The target is a bacterial PilT protein domain protein.

Target sequence: MDLVCFDTQIIIWGVKRQATPGQEDNIDKAKYLINTCEENGIDIMVPSVVVAEILCALEPGLHNAFSELMHRRFIVPPFDTQAALHFAEMWRNKKQIKDESGISRAEMKADFMITATAIARGAKCIYSEDVGLKKFAQDYIDVRPLPSIERQMSIEDAL

Starting minibinder sequence: GGSSLSREEINNLLTALIIFDILDSSPEERAERRREAANTPSGRELIAAIRRYLAELSQADYDALTPEQRQLIDEFREFLREQRQ

Computed backbone of the complex, before any changes:
Amino acid sequence: MDLVCFDTQIIIWGVKRQATPGQEDNIDKAKYLINTCEENGIDIMVPSVVVAEILCALEPGLHNAFSELMHRRFIVPPFDTQAALHFAEMWRNKKQIKDESGISRAEMKADFMITATAIARGAKCIYSEDVGLKKFAQDYIDVRPLPSIERQMSIEDAL
Amino acid sequence: GGSSLSREEINNLLTALIIFDILDSSPEERAERRREAANTPSGRELIAAIRRYLAELSQADYDALTPEQRQLIDEFREFLREQRQ
């Protein structure tokens, strides 16, 4: 069974169905991708740090119900020791990218935790539109942009 | 209150409503989920949050939503009327 990883923005588009102005088309792309993975028996993992980031933007009364939804629909792996080892390796190796990216230290750590968790779980790829994440993660794991719906309808480009 | 909801509050309301709207959902399926949710602590928390947001949702906020989002709100308002017995 193949496993793919989604970052925070993919979940915001595909599950919360929310987008900043100019990104509304990504809602349908992410929804379609989730459905395509489910129809083809591809497991979707969402690292626990992604759930944490989303919960921070939600009123506490929604936390239990949203967390239950995420665990019903996706694999939600923790940041465990194996992920920590991958994190440390990537963090040490990517100093130049971290210094030049302009991304906050906290945001970079979240991106590294997402990537490290995906590697530790053996995900085939991470779906992400984050250029910063791709720059450091591409040496370790395939990072794919959100495909257009036309490309998702093609069997060679699905997943 | 009499003030409109913030963008973040609108997003929270819409997120809460989406939890009831899952694949293959008909209006009848959504209604059943709302009734079942009233029987669990997490579902009651969700319902209470939606009730608070709807109490402050202005007509202008409502009119700015998509037809699908307005339908979910209309359904939830009907559910709340039924709950009052």

All structures and binding outcomes below are predicted by computer rather than measured.

## Mutant 1: position 52

The substitution p.Arg52Val gives a predicted loss against the starting design, our first baseline. Arg52, on the binder's third helix, forms a salt bridge with target Glu59. Valine is short and uncharged, so it cannot keep that pairing, which is the likely cause, although the mutant has no reliable pose to inspect. Arg52 stays.

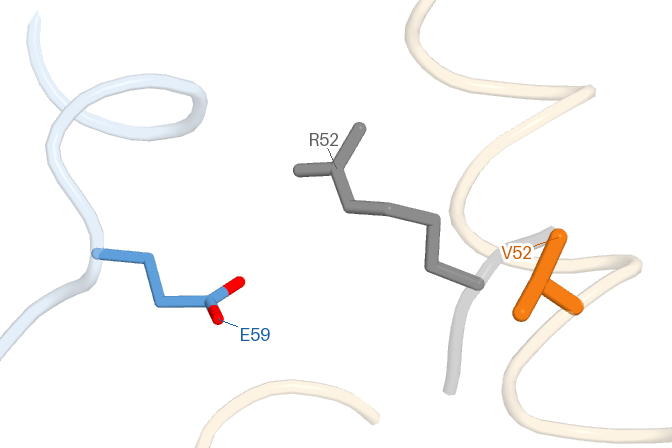
Close-up of p.Arg52Val by target Glu59, with the old side chain gray, the new one orange and the target blue. These views use one predicted model apiece and draw its polar contacts as dashes; the text counts only contacts that most of the models share.

## Mutant 2: position 19

With p.Ile19Phe, the design is predicted to bind far worse. Ile19, on the binder's first helix, rests against a hydrophobic patch formed by target Ala65, Phe66 and Leu69. A rigid aromatic ring may fit this patch poorly, but the modelled complex is too uncertain to show how. The baseline is unchanged.

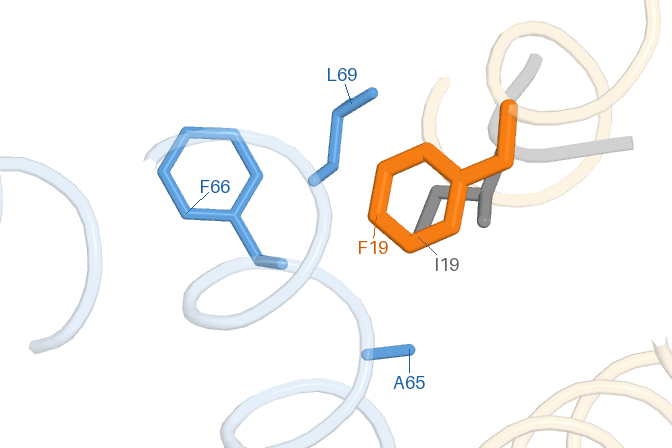
Close-up of p.Ile19Phe with target Ala65, Phe66 and Leu69.

## Mutant 3: positions 14, 19 and 23

Combining p.Leu14Ile, p.Ile19Thr and p.Leu23Phe brings a large predicted loss, and the mutant cannot be placed with confidence. In the baseline, binder Leu14 only grazes target Gln18, and Leu23, in the loop after the first helix, grazes target Asn35, Glu38 and Arg73. Putting a small, polar threonine on the hydrophobic patch is a plausible cause, but the effects cannot be separated. None of the substitutions is kept.

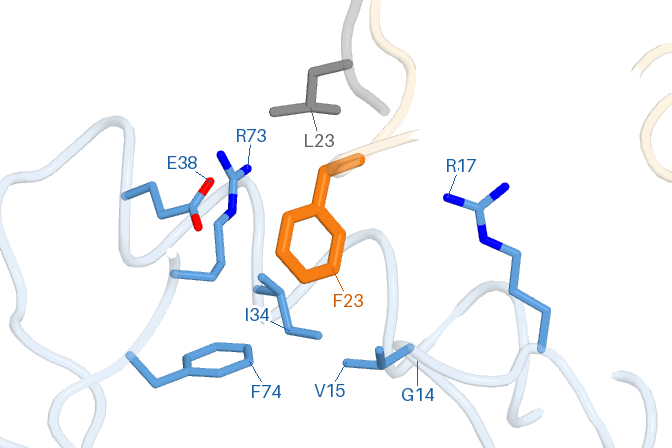
Close-up of p.Leu23Phe with target residues including Arg17, Ile34, Glu38 and Arg73.

## Mutant 4: position 22

The p.Ile22Val mutant is predicted to bind better. Ile22, in the binder's loop, has no lasting contact with the target, whereas valine lightly touches target Leu69 and Arg73. Nearby, binder Asp21 gains a backbone hydrogen bond to target Arg17. Trimming one methyl group may let the loop settle closer to the target. This mutant becomes the baseline.

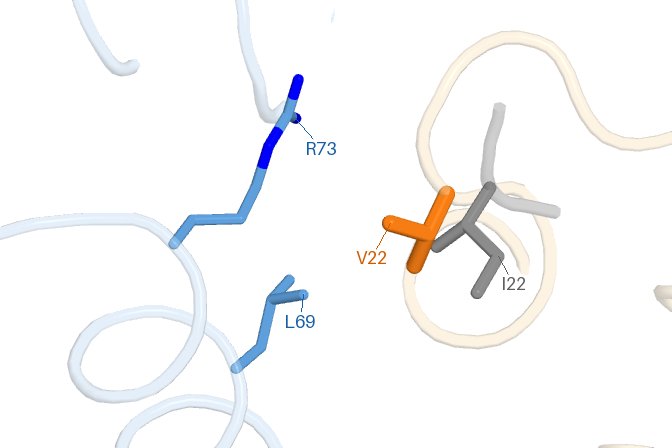
Close-up of p.Ile22Val with target Leu69 and Arg73.

## Mutant 5: positions 12 and 19

Together, p.Asn12Gln and p.Ile19Phe produce a predicted loss. Asn12, on the first helix, hydrogen-bonds to the backbone of target Ala57 and Glu59 and lies against Leu58 and Leu62. Glutamine keeps the hydrogen bonds but leaves Leu62.

Phe19 reaches target Leu69 as well as Ala65 and Phe66, yet binder Thr15 loses its packing against target Leu58 and Phe66. The larger side chains may be holding the helix slightly off the surface. Neither is carried forward.

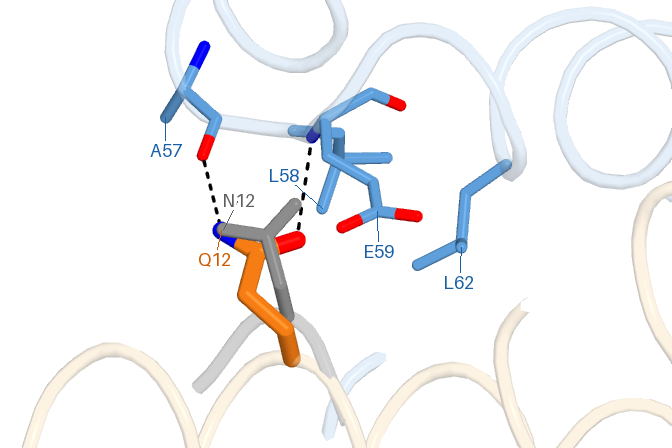
Close-up of p.Asn12Gln with target Ala57, Leu58, Glu59 and Leu62.

## Mutant 6: position 19

A predicted gain follows from p.Ile19Met. In the baseline, Ile19 touches target Ala65 and Phe66, and methionine extends this to Leu62 and Leu69. Its unbranched, flexible chain can probably follow the patch in a way that branched isoleucine and rigid phenylalanine cannot, while staying more hydrophobic than threonine. Met19 joins the baseline.

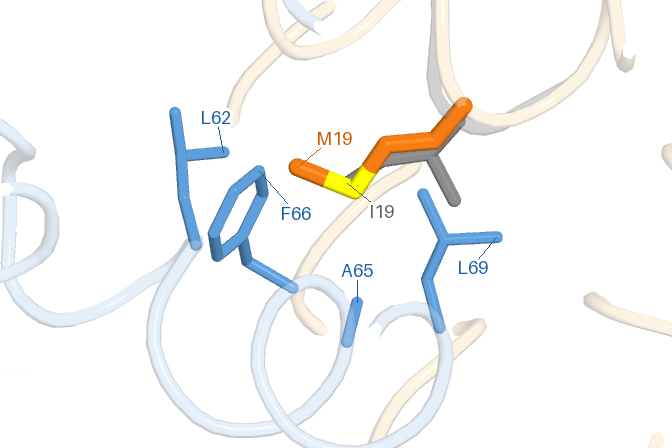
Close-up of p.Ile19Met with target Leu62, Ala65, Phe66 and Leu69.

## Mutant 7: positions 49 and 53

The pair p.Ala49Thr and p.Tyr53Leu is predicted to bind better. Both sit on the third helix. Ala49 only brushes target Glu59 and Leu62, while the larger threonine makes firm contact with Leu62. Leu53 gives up the tyrosine's hydrogen bond and packing with Glu59, and binder Asp24 gains a salt bridge to target Arg17.

The tyrosine's hydrogen bond is evidently dispensable here, though neither substitution can be credited alone. Both enter the baseline.

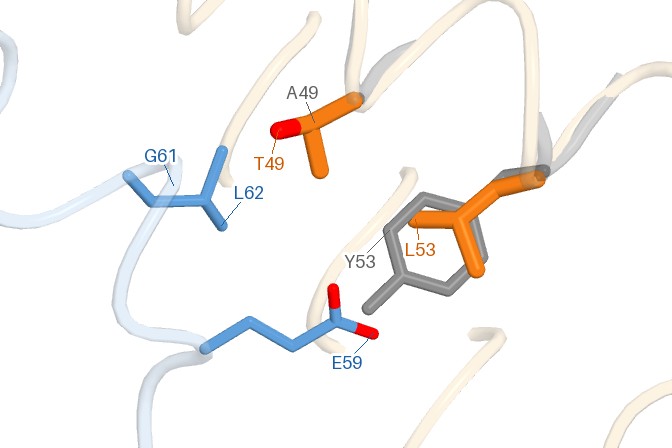
Close-up of p.Ala49Thr and p.Tyr53Leu with target Glu59, Gly61 and Leu62.

## Mutant 8: positions 15, 45 and 46

Introducing p.Thr15Phe, p.Glu45Tyr and p.Leu46Ala leads to a predicted loss. On the first helix, Phe15 adds packing against target Val15 and Phe66 but lacks the hydroxyl that bonds to target Gln18. On the third, Tyr45 trades a hydrogen bond to target Asn64 for contact with Gly61, and Ala46 leaves target Ala65 while forming a backbone hydrogen bond with Gly61.

The binder's loop also loses hydrogen bonding and a salt bridge to target Arg17, along with its contact with Arg73. The new packing apparently does not repay these losses, and the baseline stands.

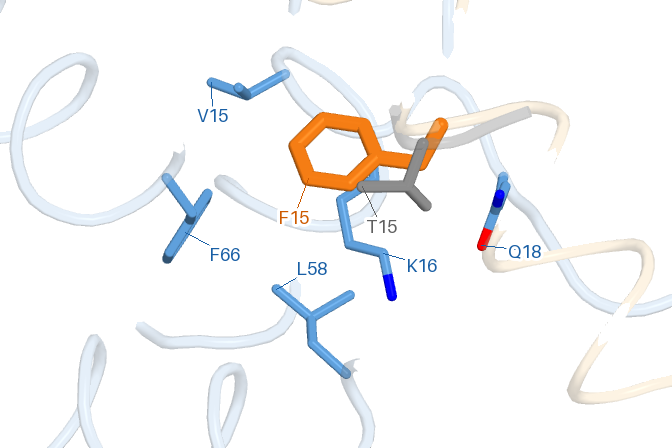
Close-up of p.Thr15Phe with target Val15, Lys16, Gln18, Leu58 and Phe66.

## Mutant 9: position 50

Predicted binding is essentially unchanged by p.Ile50Thr. Neither side chain at this third-helix position makes a persistent contact with the target, which probably explains the indifference. Elsewhere, binder Met19 picks up target Leu62, a contact that comes and goes between models, and Val22 lets go of target Arg73. Ile50 is retained.

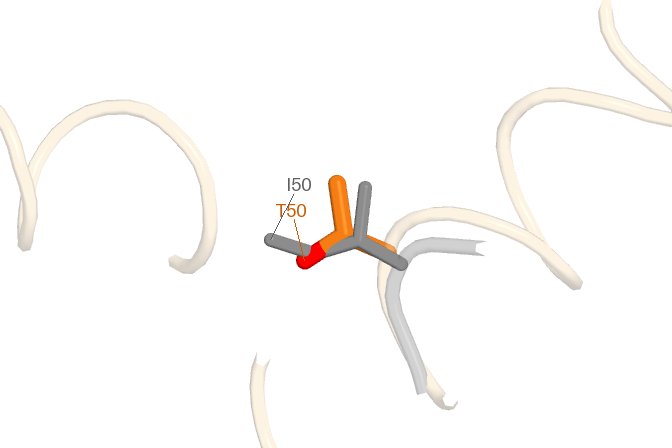
Close-up of p.Ile50Thr, with no target residue near enough to be drawn.

## Mutant 10: positions 11, 12 and 42

The mutant carrying p.Asn11Glu, p.Asn12Gln and p.Ser42Ala is predicted to bind worse. Glu11 keeps the asparagine's packing and backbone hydrogen bond with target Gln18. Gln12 again holds its hydrogen bonds but leaves target Leu62, this time leaning on Glu59. On the third helix, Ala42 still touches target Asn64 but has no hydroxyl to bond with Glu68. Either lost contact could contribute, and all three substitutions are dropped.

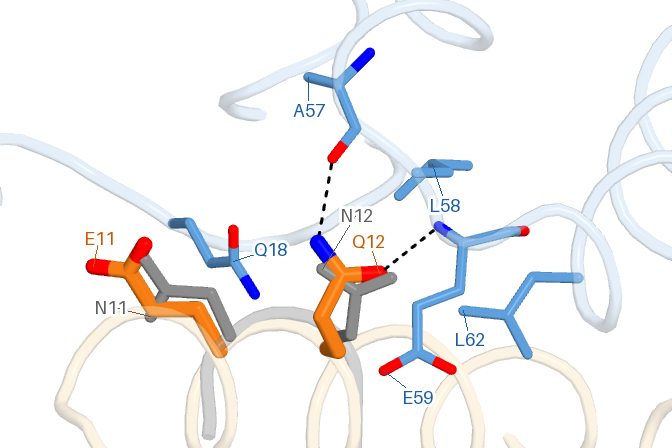
Close-up of p.Asn12Gln and p.Asn11Glu with target Gln18, Ala57, Leu58, Glu59 and Leu62.

## Mutant 11: positions 12 and 52

For p.Asn12Asp with p.Arg52Glu, the predicted loss is large. Aspartate lacks the amide NH₂ that lets asparagine donate hydrogen bonds. It loses the bond to target Ala57 and the packing on Leu58, and it puts a negative charge next to Glu59. Glu52 forfeits the salt bridge to that same glutamate and makes no stable contact in its place. Charge repulsion probably compounds the missing interactions. The baseline keeps Asn12 and Arg52.

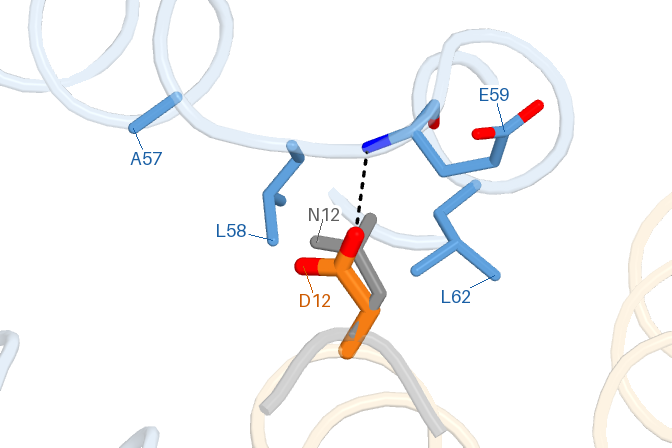
Close-up of p.Asn12Asp with target Ala57, Leu58, Glu59 and Leu62.

## Mutant 12: positions 9 and 24

Making p.Glu9Asp and p.Asp24Glu leaves predicted binding about level. Position 9, on the first helix, keeps a negative charge near target Glu59 either way. In the loop, Asp24 forms salt bridges with target Arg17 and Lys31, while glutamate pairs with Lys31 alone and packs against it. Binder Asp21 and Leu23 add packing on target Arg17 and Ile34, respectively. Both substitutions conserve charge, which may be why so little changes. Neither is adopted.

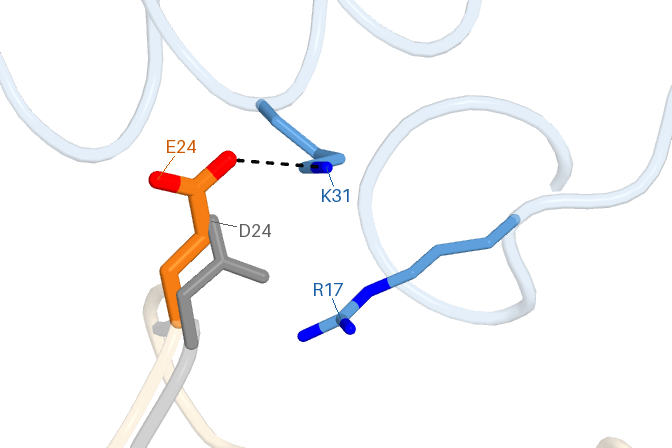
Close-up of p.Asp24Glu with target Arg17 and Lys31.

## Mutant 13: positions 12, 22 and 49

With p.Asn12Tyr, p.Val22Glu and p.Thr49Ser, the binder is predicted to bind much worse. No trustworthy pose emerges, so only the old contacts offer clues. Tyrosine may be too bulky for the site where Asn12 meets the target's backbone. Glutamate replaces a valine that rests on target Arg73, and serine lacks the methyl group of Thr49, which lies against target Leu62. Any of these could contribute, and the baseline remains.

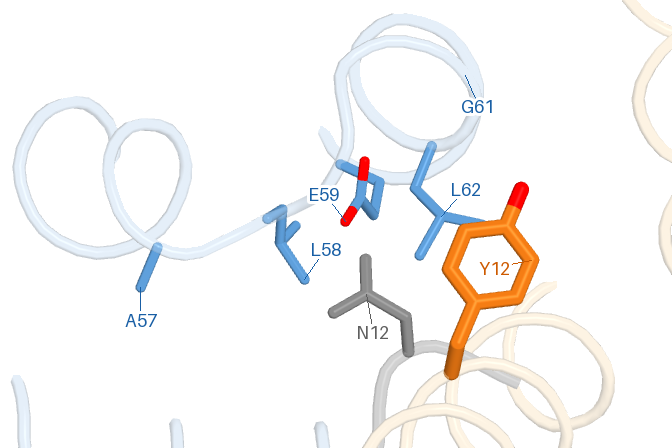
Close-up of p.Asn12Tyr with target Ala57, Leu58, Glu59, Gly61 and Leu62.

## Mutant 14: position 24

On its own, p.Asp24Ile causes a large predicted loss. Isoleucine cannot form the salt bridges to target Arg17 and Lys31, and it finds no regular partner. The effect spreads along the loop: binder Asp21 loses its hydrogen bond and salt bridge to Arg17, and Val22 leaves target Arg73. Since the mutant with Glu24 holds level, an acidic side chain here seems to help position the loop against this basic surface. Asp24 stays.

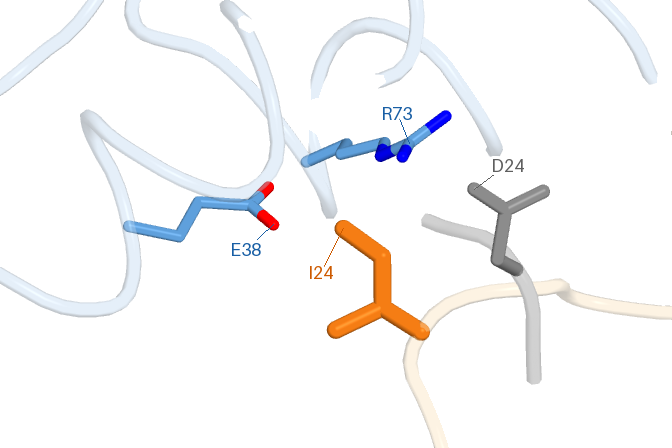
Close-up of p.Asp24Ile with target Glu38 and Arg73, the old binder laid onto the new pose.

## Mutant 15: position 12

Taken alone, p.Asn12Gln is predicted to bind worse. Glutamine preserves the hydrogen bonds to the backbone of target Ala57 and Glu59, but its packing shifts from Leu62 to Glu59. Further along, binder Leu23 gains contact with target Lys31 and Ile34 while Asp24 loses its salt bridges.

One extra methylene may be enough to shift the binder, so this substitution could also account for some of the predicted loss in mutants 5 and 10. Asn12 is retained.

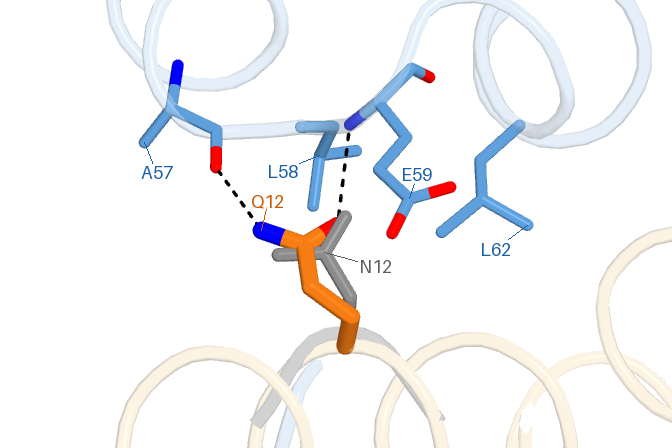
Close-up of p.Asn12Gln with target Ala57, Leu58, Glu59 and Leu62.

## Mutant 16: positions 18, 23 and 44

The combination of p.Ile18Ala, p.Leu23Gly and p.Arg44Gln yields a predicted gain. Ile18, on the first helix, lies against target Arg17, whereas alanine only skims Val15 and Lys16. In the loop, Gly23 replaces the leucine's packing on target Arg73 with glancing contacts to Arg17, Asn35 and Arg73. Position 44, on the third helix, has no lasting contact before or after, and binder Asp24 loses its salt bridge to Arg17.

These contacts do not explain the gain. Less bulk and a more flexible loop might ease the fit, but no substitution is tested separately. All three are carried forward.

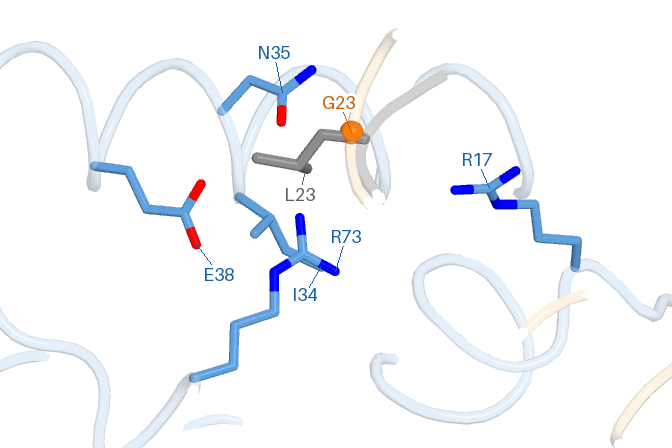
Close-up of p.Leu23Gly with target Arg17, Ile34, Asn35, Glu38 and Arg73.

## The final design

Mutant 16 is the best design overall. It has a confidently modelled interface and is predicted to bind far better than the start, carrying p.Ile18Ala, p.Ile19Met, p.Ile22Val, p.Leu23Gly, p.Arg44Gln, p.Ala49Thr and p.Tyr53Leu.

Final sequence: GGSSLSREEINNLLTALAMFDVGDSSPEERAERRREAANTPSGQELIATIRRLLAELSQADYDALTPEQRQLIDEFREFLREQRQ

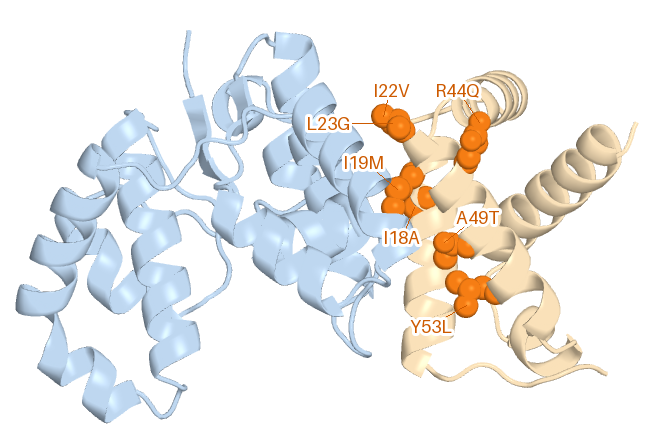
The whole final complex, with the target pale blue, the binder pale orange and the side chains that differ from the start as orange spheres.

## What this target wants from a binder

On the first helix, the predictions favor a flexible hydrophobic side chain, methionine, at position 19 against target Ala65, Phe66 and Leu69. They favor asparagine at 12, a short amide that bonds to the backbone of target Ala57 and Glu59 while touching Leu58 and Leu62. Binder Asn11 and Thr15 hold target Gln18, and Ala16 meets Leu62.

On the third helix, they favor a positive charge at 52 to pair with target Glu59. Binder Leu46 and Thr49 cover target Ala65 and Leu62, while Ser42 and Glu45 bond to Glu68 and Asn64, although these positions are only varied in combinations.

In the loop, the best design pairs Asp21 with target Arg17 and sets a compact valine at 22 against Arg73. An acid is favored at 24, even though its salt bridges are not a fixture of the final interface, and small residues are accepted at 18 and 23.

The predictions argue against phenylalanine at 19, a longer side chain at 12, isoleucine at 24, removing the charge at 52, and adding negative charge around target Glu59.